User: How does this 91-residue minibinder sit on its target, V-type proton ATPase subunit E 2-like?

Target: MGPQQRSAIEKVLGVYQGLLDKLVLQGLLRLLEPVVIIRCRPQDLLLVEAAVLKAIPEYMAVSHKCVEVQVDQEVHLSMNAAGGVEVYSGNQRIKVSNTLESRLDLLAQQKMPEIRKALFGANANRKFFI

Starting binder: QKKKLSKKEEKVVELLEEIAKDPVIADAVALIESGEDGDGEAAEIGKAFKSYFLTKIFNLLAKDVDDDDEKERVARLIEEAYERSANKLLQ

A model of the two together, with the target as the first chain:
């Protein structure tokens, strides 16, 4: 592995580490449960464990609550997924999905009525939307 | 052969770009662009998202559209919005 290739890999991993740091903390703050289980892709385990270690003190500072976080070593997101995390309550009845896919889905669905109106309005847009 | 975008089509592209302004999505686009030099393992993080992004937006926007010409126009607008978002990150 050449120095330029190693440098590019380190840059990409650094950007992705920062993204995982944000998604883990956001998930903990949205969930607000005392016990949390985090699931990620198998290849992301070390990065997510590092993100958890950073997130716990910040979570405590912001929420004024303790949290116990376990990164699931047995159940994973697909290795072919885009990345990110799923954050579960300890009893797994509550989930915050902070994967790249679910974030895009949420934002797209929020914007889609406006985009469809702009795109199809000039064509007597009687195609129905909800 | 691509055409200049109409004013309405420019608005659609701008609205699609607003999705890419989300900090999480912008970071994902940055991952795609930072790994594009090859097929290395680091680039695989972004490739799945790029495919998912383009396909998901197309399916939502072209839902119930039967006209192949309209579907193709939708795909072109999505590609334009992605290219603009990626180019802004390089600047």
């Amino acid at each position: 592995m050449g120095p330029q290739q190693r440098s590019a890999i380190e840059k990409v991993l650094g950007v992705y580490q920062g993204l995982l740091d944000k998604l883990v903390l956001q998930g903990l703050l949205r969930l607000l449960e005392p016990v949390v289980i985090i699931r990620c892709r198998p290849q992301d385990l070390l990065l997510v464990e590092a993100a958890v270690l950073k997130a716990i003190p910040e979570y405590m500072a912001v929420s004024h609550k303790c949290v116990e976080v376990q990164v699931d070593q047995e159940v994973h997101l697909s290795m072919n997924a885009a990345g990110g995390v799923e954050v579960y309550s300890g009893n797994q009845r509550i989930k915050v999905s902070n994967t790249l896919e679910s974030r895009l889905d949420l934002l797209a669905q929020q914007k889609m009525p406006e985009i469809r109106k702009a795109l199809f309005g000039a064509n007597a847009n009687r195609k129905f939307f909800i | 052969q691509k055409k200049k975008l109409s004013k309405k089509e420019e608005k659609v592209v701008e609205l699609l770009e607003e999705i890419a302004k989300d900090p999480v999505i912008a970071d994902a686009v940055a991952l795609i662009e930072s790994g594009e030099d090859g097929d290395g393992e680091a680039a695989e993080i972004g490739k799945a998202f790029k495919s998912y992004f383009l396909t998901k937006i197309f399916n939502l926007l072209a839902k119930d559209v039967d006209d192949d010409d309209e579907k193709e126009r939708v795909a072109r607008l999505i590609e334009e919005a992605y290219e603009r978002s990626a180019n802004k990150l390089l600047q």

Model: Binder helix 1 lies along target Ala108 to Leu119. Helices 2 and 3 reach the target helix carrying Val12 and Tyr16 and the nonpolar surface around target Leu100 and Leu104. All structures and effects here are computed predictions, unverified by measurement. Each mutant is compared with the reference, the best binder so far.

User: Predict how Ile25Val with Gly35Asn affects complex formation.

Model: It is predicted to be disfavoured. Binder Ile25 rests against target Arg103, Leu104 and Leu107, whereas valine only grazes the leucines. That loss may outweigh Asn35's closer contact with target Val12.

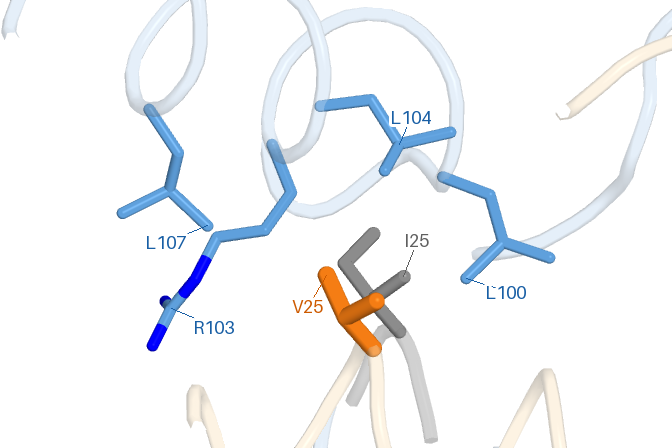
Ile25Val, old side chain gray and new orange, with target Arg103, Leu104 and Leu107 in blue. Only one of the repeated predictions is pictured each time, with dashes for its possible hydrogen bonds; the text goes by what most predictions agree on, which may be fewer bonds.

User: Is Ala48Asn with Lys63Ala neutral for binding?

Model: No, it is predicted to be beneficial and becomes the reference. Binder Asn48 hydrogen-bonds to the backbone of target loop residues Asn80 and Ala81, which alanine's methyl cannot do. Ala63 gives up a marginal contact with target Arg116. The amide plausibly helps, though neither swap is tested alone.

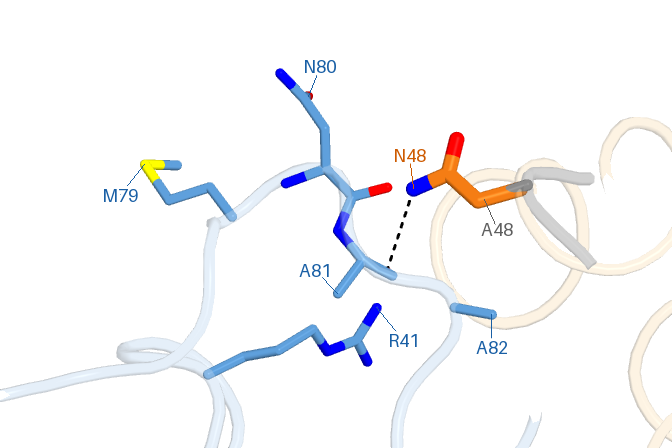
Ala48Asn beside target Asn80, Ala81 and Ala82.

User: Does Glu44Asp with Ile45Ser compromise binding?

Model: No, it is predicted to match the reference, which stays. Binder position 44 has no lasting contact either way, and Ser45 loses isoleucine's packing against target Tyr16, apparently at little cost.

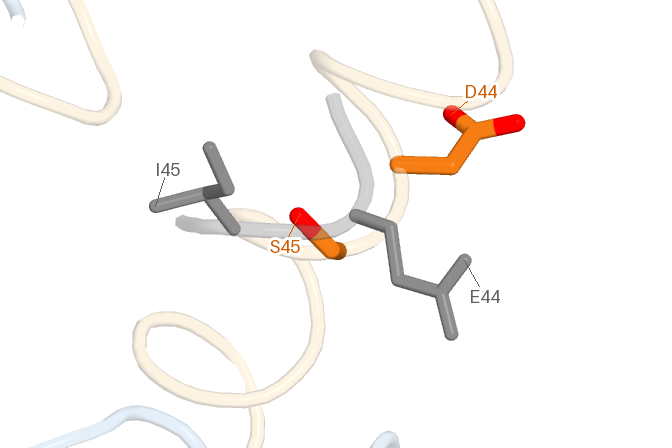
Glu44Asp and Ile45Ser, with the old binder overlaid on the new pose.

User: Is the Ile45Ser, Asp64Gly mutant worse at binding?

Model: No, predicted binding is comparable, so neither swap is kept. Binder Ser45 hydrogen-bonds to target Arg41 and the Ala82 backbone, while Gly64 forfeits a salt bridge to target Arg116. These effects may cancel.

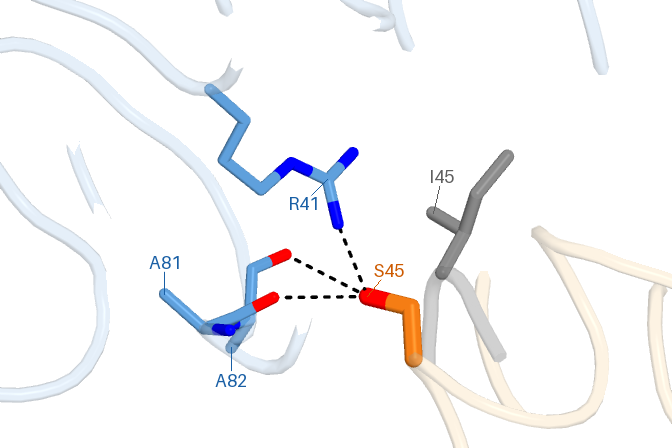
Ile45Ser overlaid on the new pose, near target Arg41, Ala81 and Ala82.

User: Is binding preserved with Phe49Gly and Phe53Lys?

Model: No, predicted binding falls sharply. Both helix 3 phenylalanines cover target Leu104, and Phe49 also meets target Ala82 and Leu100. The mutant cannot be placed reliably, but removing one ring and replacing the other with a charge probably dismantles this hydrophobic patch.

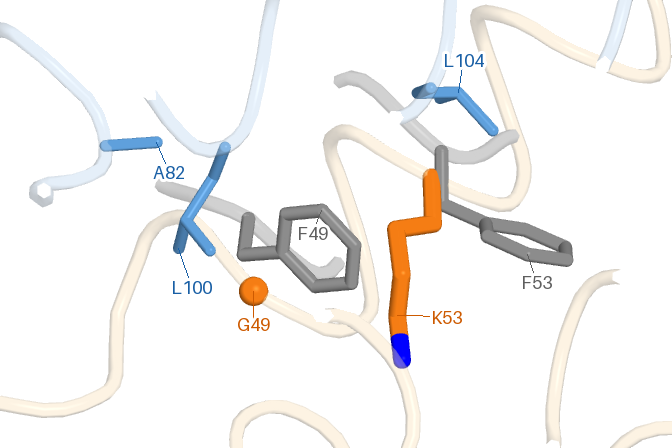
Phe49Gly and Phe53Lys with target Ala82, Leu100 and Leu104.

User: What should Glu18Asp with Ala28Glu do to complex formation?

Model: It is predicted to be disfavoured. Binder Asp18 keeps the salt bridge to target Lys111 but loses glutamate's packing. Glu28 puts a charge where alanine meets target Leu100, probably a poor match.

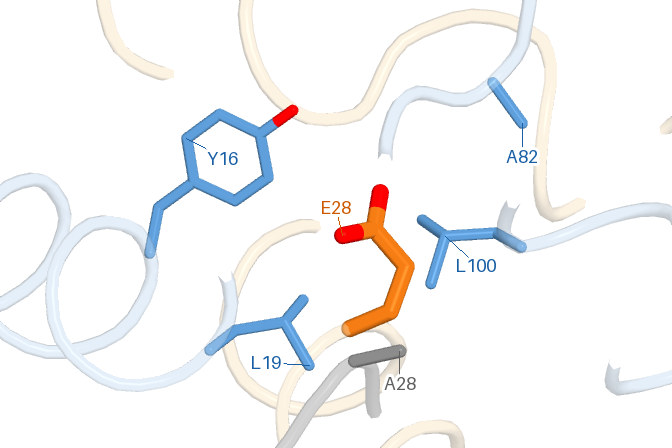
Ala28Glu among target Tyr16, Leu19 and Leu100.

User: Is Ile25Val with Ile57Asp a neutral change?

Model: No, it is predicted to be very detrimental. Binder Val25 again loosens contact with the target. Position 57 only brushes the target before and after, so contacts explain little there; aspartate may disturb the binder's own core.

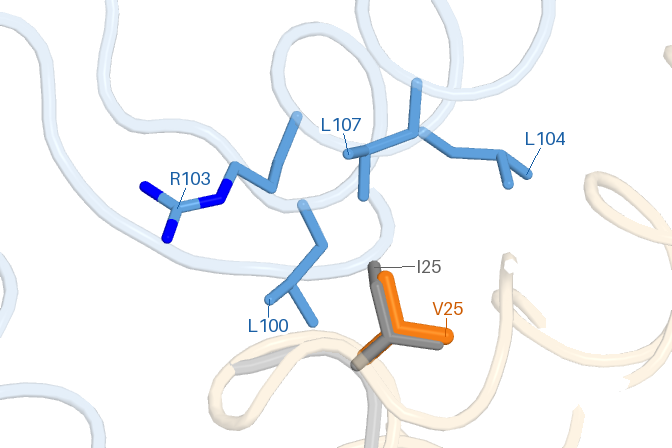
Ile25Val facing target Arg103, Leu104 and Leu107.

User: Do Ser34Glu and Leu61Met compromise binding?

Model: No, they are a predicted improvement and carry forward. Binder position 34 trades contact with target Val12 for a salt bridge to target Lys11. Met61 keeps leucine's contacts with target Met112, Ile115 and Arg116. Either the charge pair or methionine's flexible fit could be responsible.

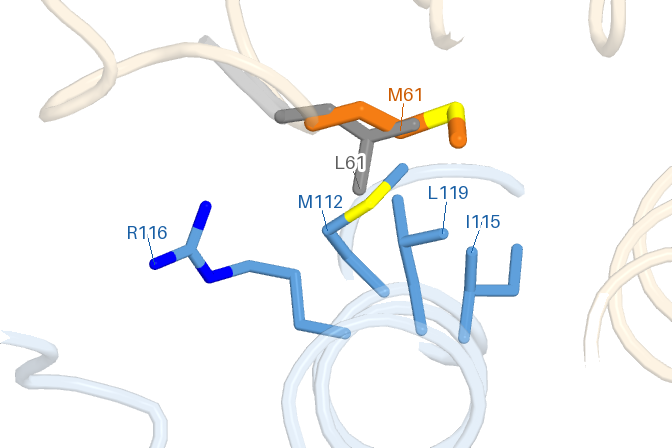
Leu61Met against target Met112, Ile115 and Arg116.

User: Does the Glu18Tyr, Arg73Met mutant bind worse than the reference?

Model: Yes, it is modelled as worse. Binder Tyr18 still touches target Lys111 but cannot form the salt bridge. Met73, on helix 4, packs more closely against target Leu119, seemingly without compensating.

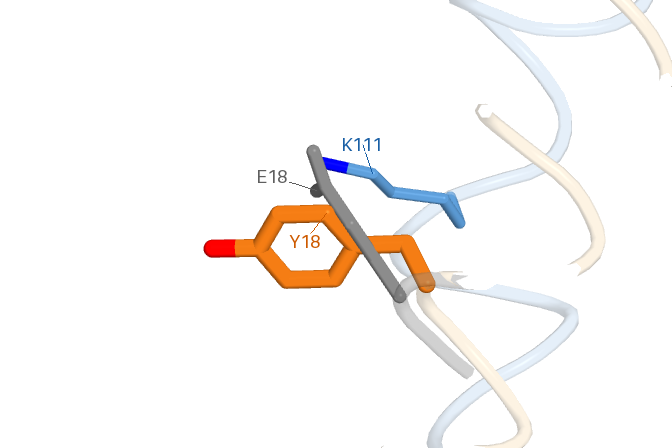
Glu18Tyr beside target Lys111.

User: Does binding hold up with Ile19Val and Phe53Leu?

Model: No, it is predicted to be reduced. Binder Val19 keeps target Lys111 but shifts from target Ala108 to Leu107, and Leu53 still meets target Leu104. Binder Leu16, Glu18 and Ile25 lose some packing, suggesting that the smaller side chains alter the overall fit.

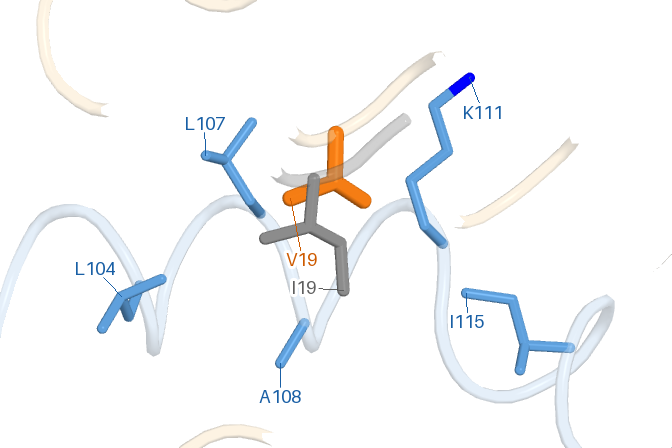
Ile19Val near target Leu107, Ala108 and Lys111.

User: Predict the effect of Ile45Ser with Leu77Ile on complex formation.

Model: It is predicted to be strongly favoured, making this the reference. Binder Ser45 gives up target Val12 and Leu13, keeps Tyr16 and hydrogen-bonds to the target's Ala82 backbone. Binder Glu41 gains contact with target Tyr16 and Arg41, while position 77 still only skims target Leu119. Since the earlier Ile45Ser mutants show no net gain, the benefit may depend on Ile77 or on the swaps adopted in between.

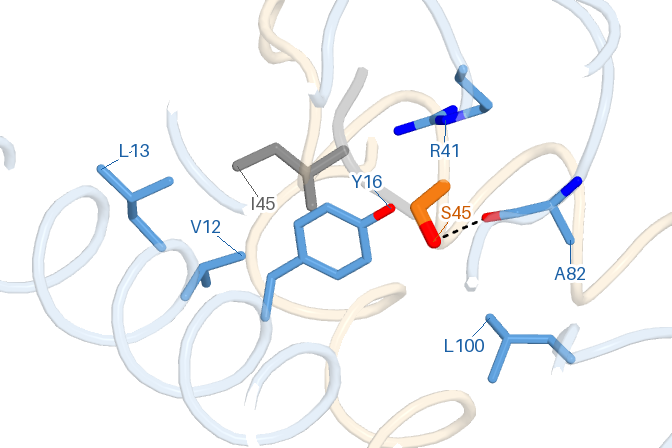
Ile45Ser with target Val12, Leu13, Tyr16 and Ala82.

User: Is Val12Ala with Leu31Ile neutral as far as binding goes?

Model: No, a large loss is predicted. The binder's Val12 nestles against target Ala118 and Leu119, which alanine hardly reaches. Binder Ile31 keeps target Val15 and Tyr16 and adds the target's Val12, but binder Glu41 loses contacts. Either swap could be responsible.

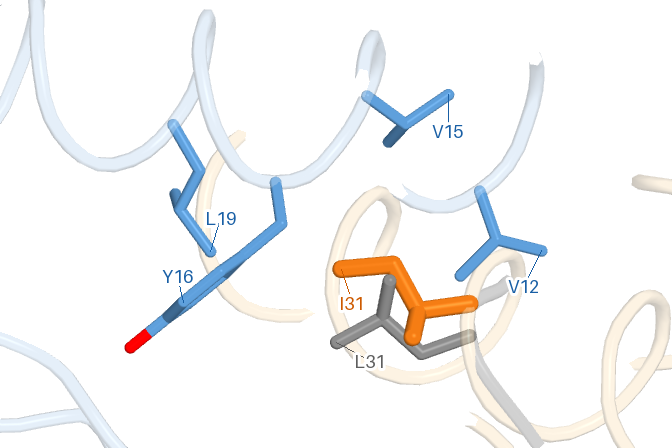
Leu31Ile beside target Val12, Val15 and Tyr16.

User: Does Glu44Asp with Thr55Ser weaken binding?

Model: No, it is expected to match the reference, which stays. Binder Asp44 loses glutamate's hydrogen bond to target Gln43, apparently a dispensable one. Position 55 makes no stable target contact with either side chain.

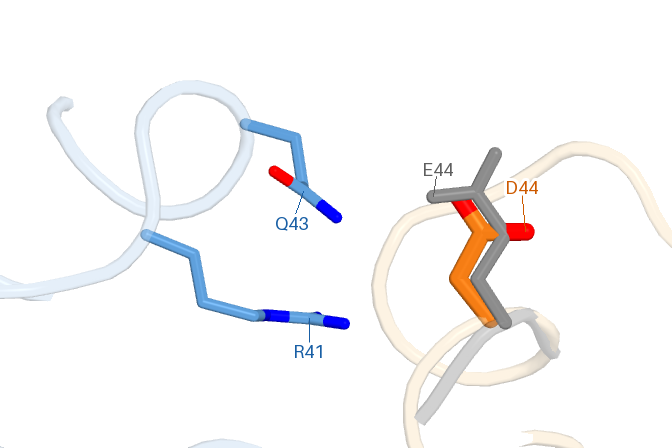
Glu44Asp near target Arg41 and Gln43.

User: Is the Tyr52Asp, Asp64Leu mutant a poorer binder?

Model: Yes, it is predicted to be far worse. Binder Tyr52 lies across target Glu101, Leu104 and Asp105, hydrogen-bonding to the last, and binder Asp64 pairs with target Arg116. No dependable pose emerges, but aspartate would probably repel those acids, and leucine cannot keep the salt bridge.

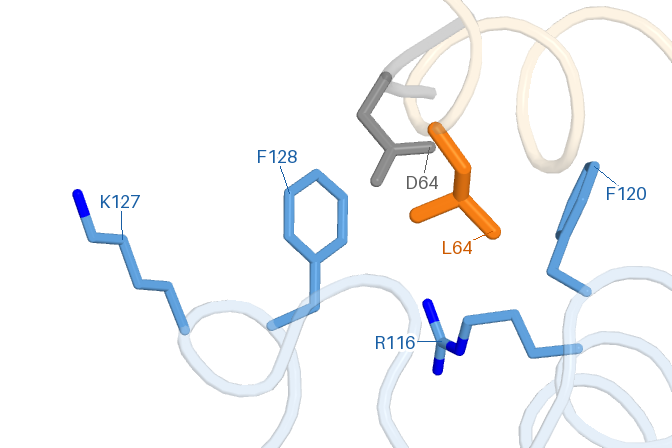
Asp64Leu with target Arg116, Phe120 and Lys127.

User: Is binding preserved with Ile25Gln and Ala42Gly?

Model: No, it is predicted to drop greatly. Binder Gln25 sets a polar group against target Leu104 and Leu107 and loses target Arg103. Gly42 surrenders most of alanine's contact with target Val12, Leu13 and Tyr16, and may loosen helix 3.

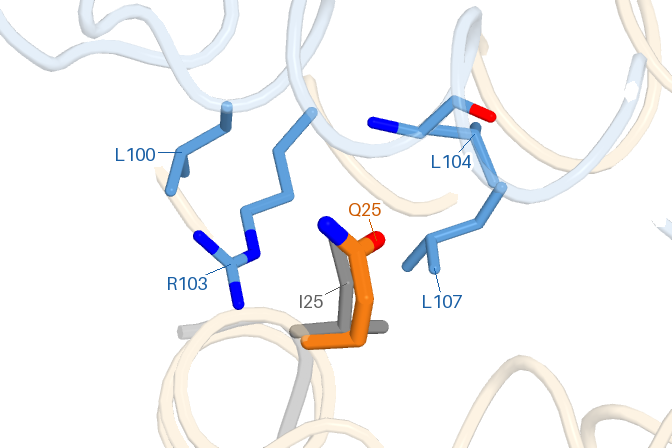
Ile25Gln facing target Arg103, Leu104 and Leu107.

User: How should Glu44Lys with Ile77Pro affect complex formation?

Model: It is predicted to be strongly disfavoured. Binder Lys44 loses the hydrogen bond to target Gln43, and binder Glu41 disengages from target Tyr16, Arg41 and Leu47. Pro77 loses a faint contact with target Leu119. Proline may distort helix 4, and lysine may repel target Arg41.

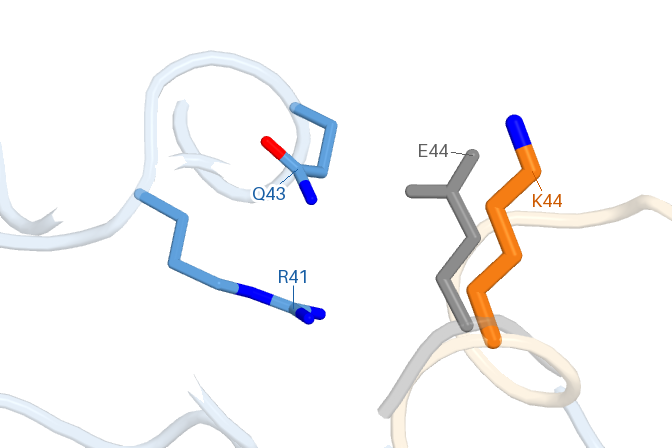
Glu44Lys near target Arg41 and Gln43.

User: Which design is best overall, and what does this target want?

Model: The best carries Ser34Glu, Ile45Ser, Ala48Asn, Leu61Met, Lys63Ala and Leu77Ile, and is predicted to bind far better than the start.

Final binder: QKKKLSKKEEKVVELLEEIAKDPVIADAVALIEEGEDGDGEAAESGKNFKSYFLTKIFNLMAADVDDDDEKERVARIIEEAYERSANKLLQ

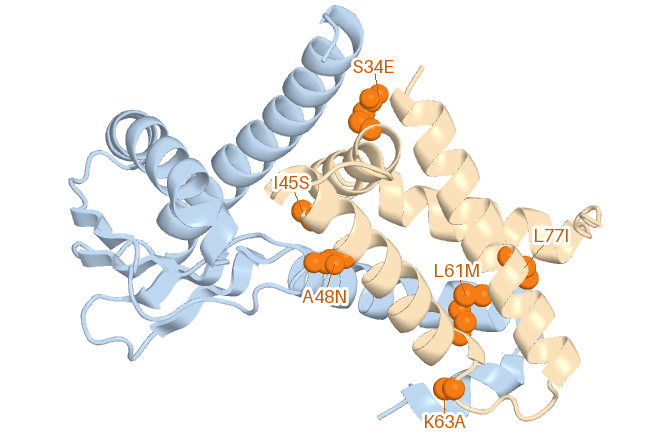
The final complex, target pale blue and binder pale orange, with changed side chains as orange spheres.

Because swaps come in pairs, individual preferences are inferences. The predictions favour full-sized hydrophobic side chains: binder Ile25, Phe49, Tyr52 and Phe53 around target Leu104, and binder Val12, Ile19 and Met61 along target Leu107 to Leu119. Alanine suits binder positions 28 and 42.

Around that core, they favour binder Asn48 and, in the final setting, Ser45 hydrogen-bonding to the target loop's backbone. Acids suit binder positions 18 and possibly 34, near target Lys111 and Lys11, although the latter salt bridge is absent from the final model. They disfavour shrinking the hydrophobic anchors, placing charges against nonpolar patches, bringing like charges together, and putting glycine or proline within the helices.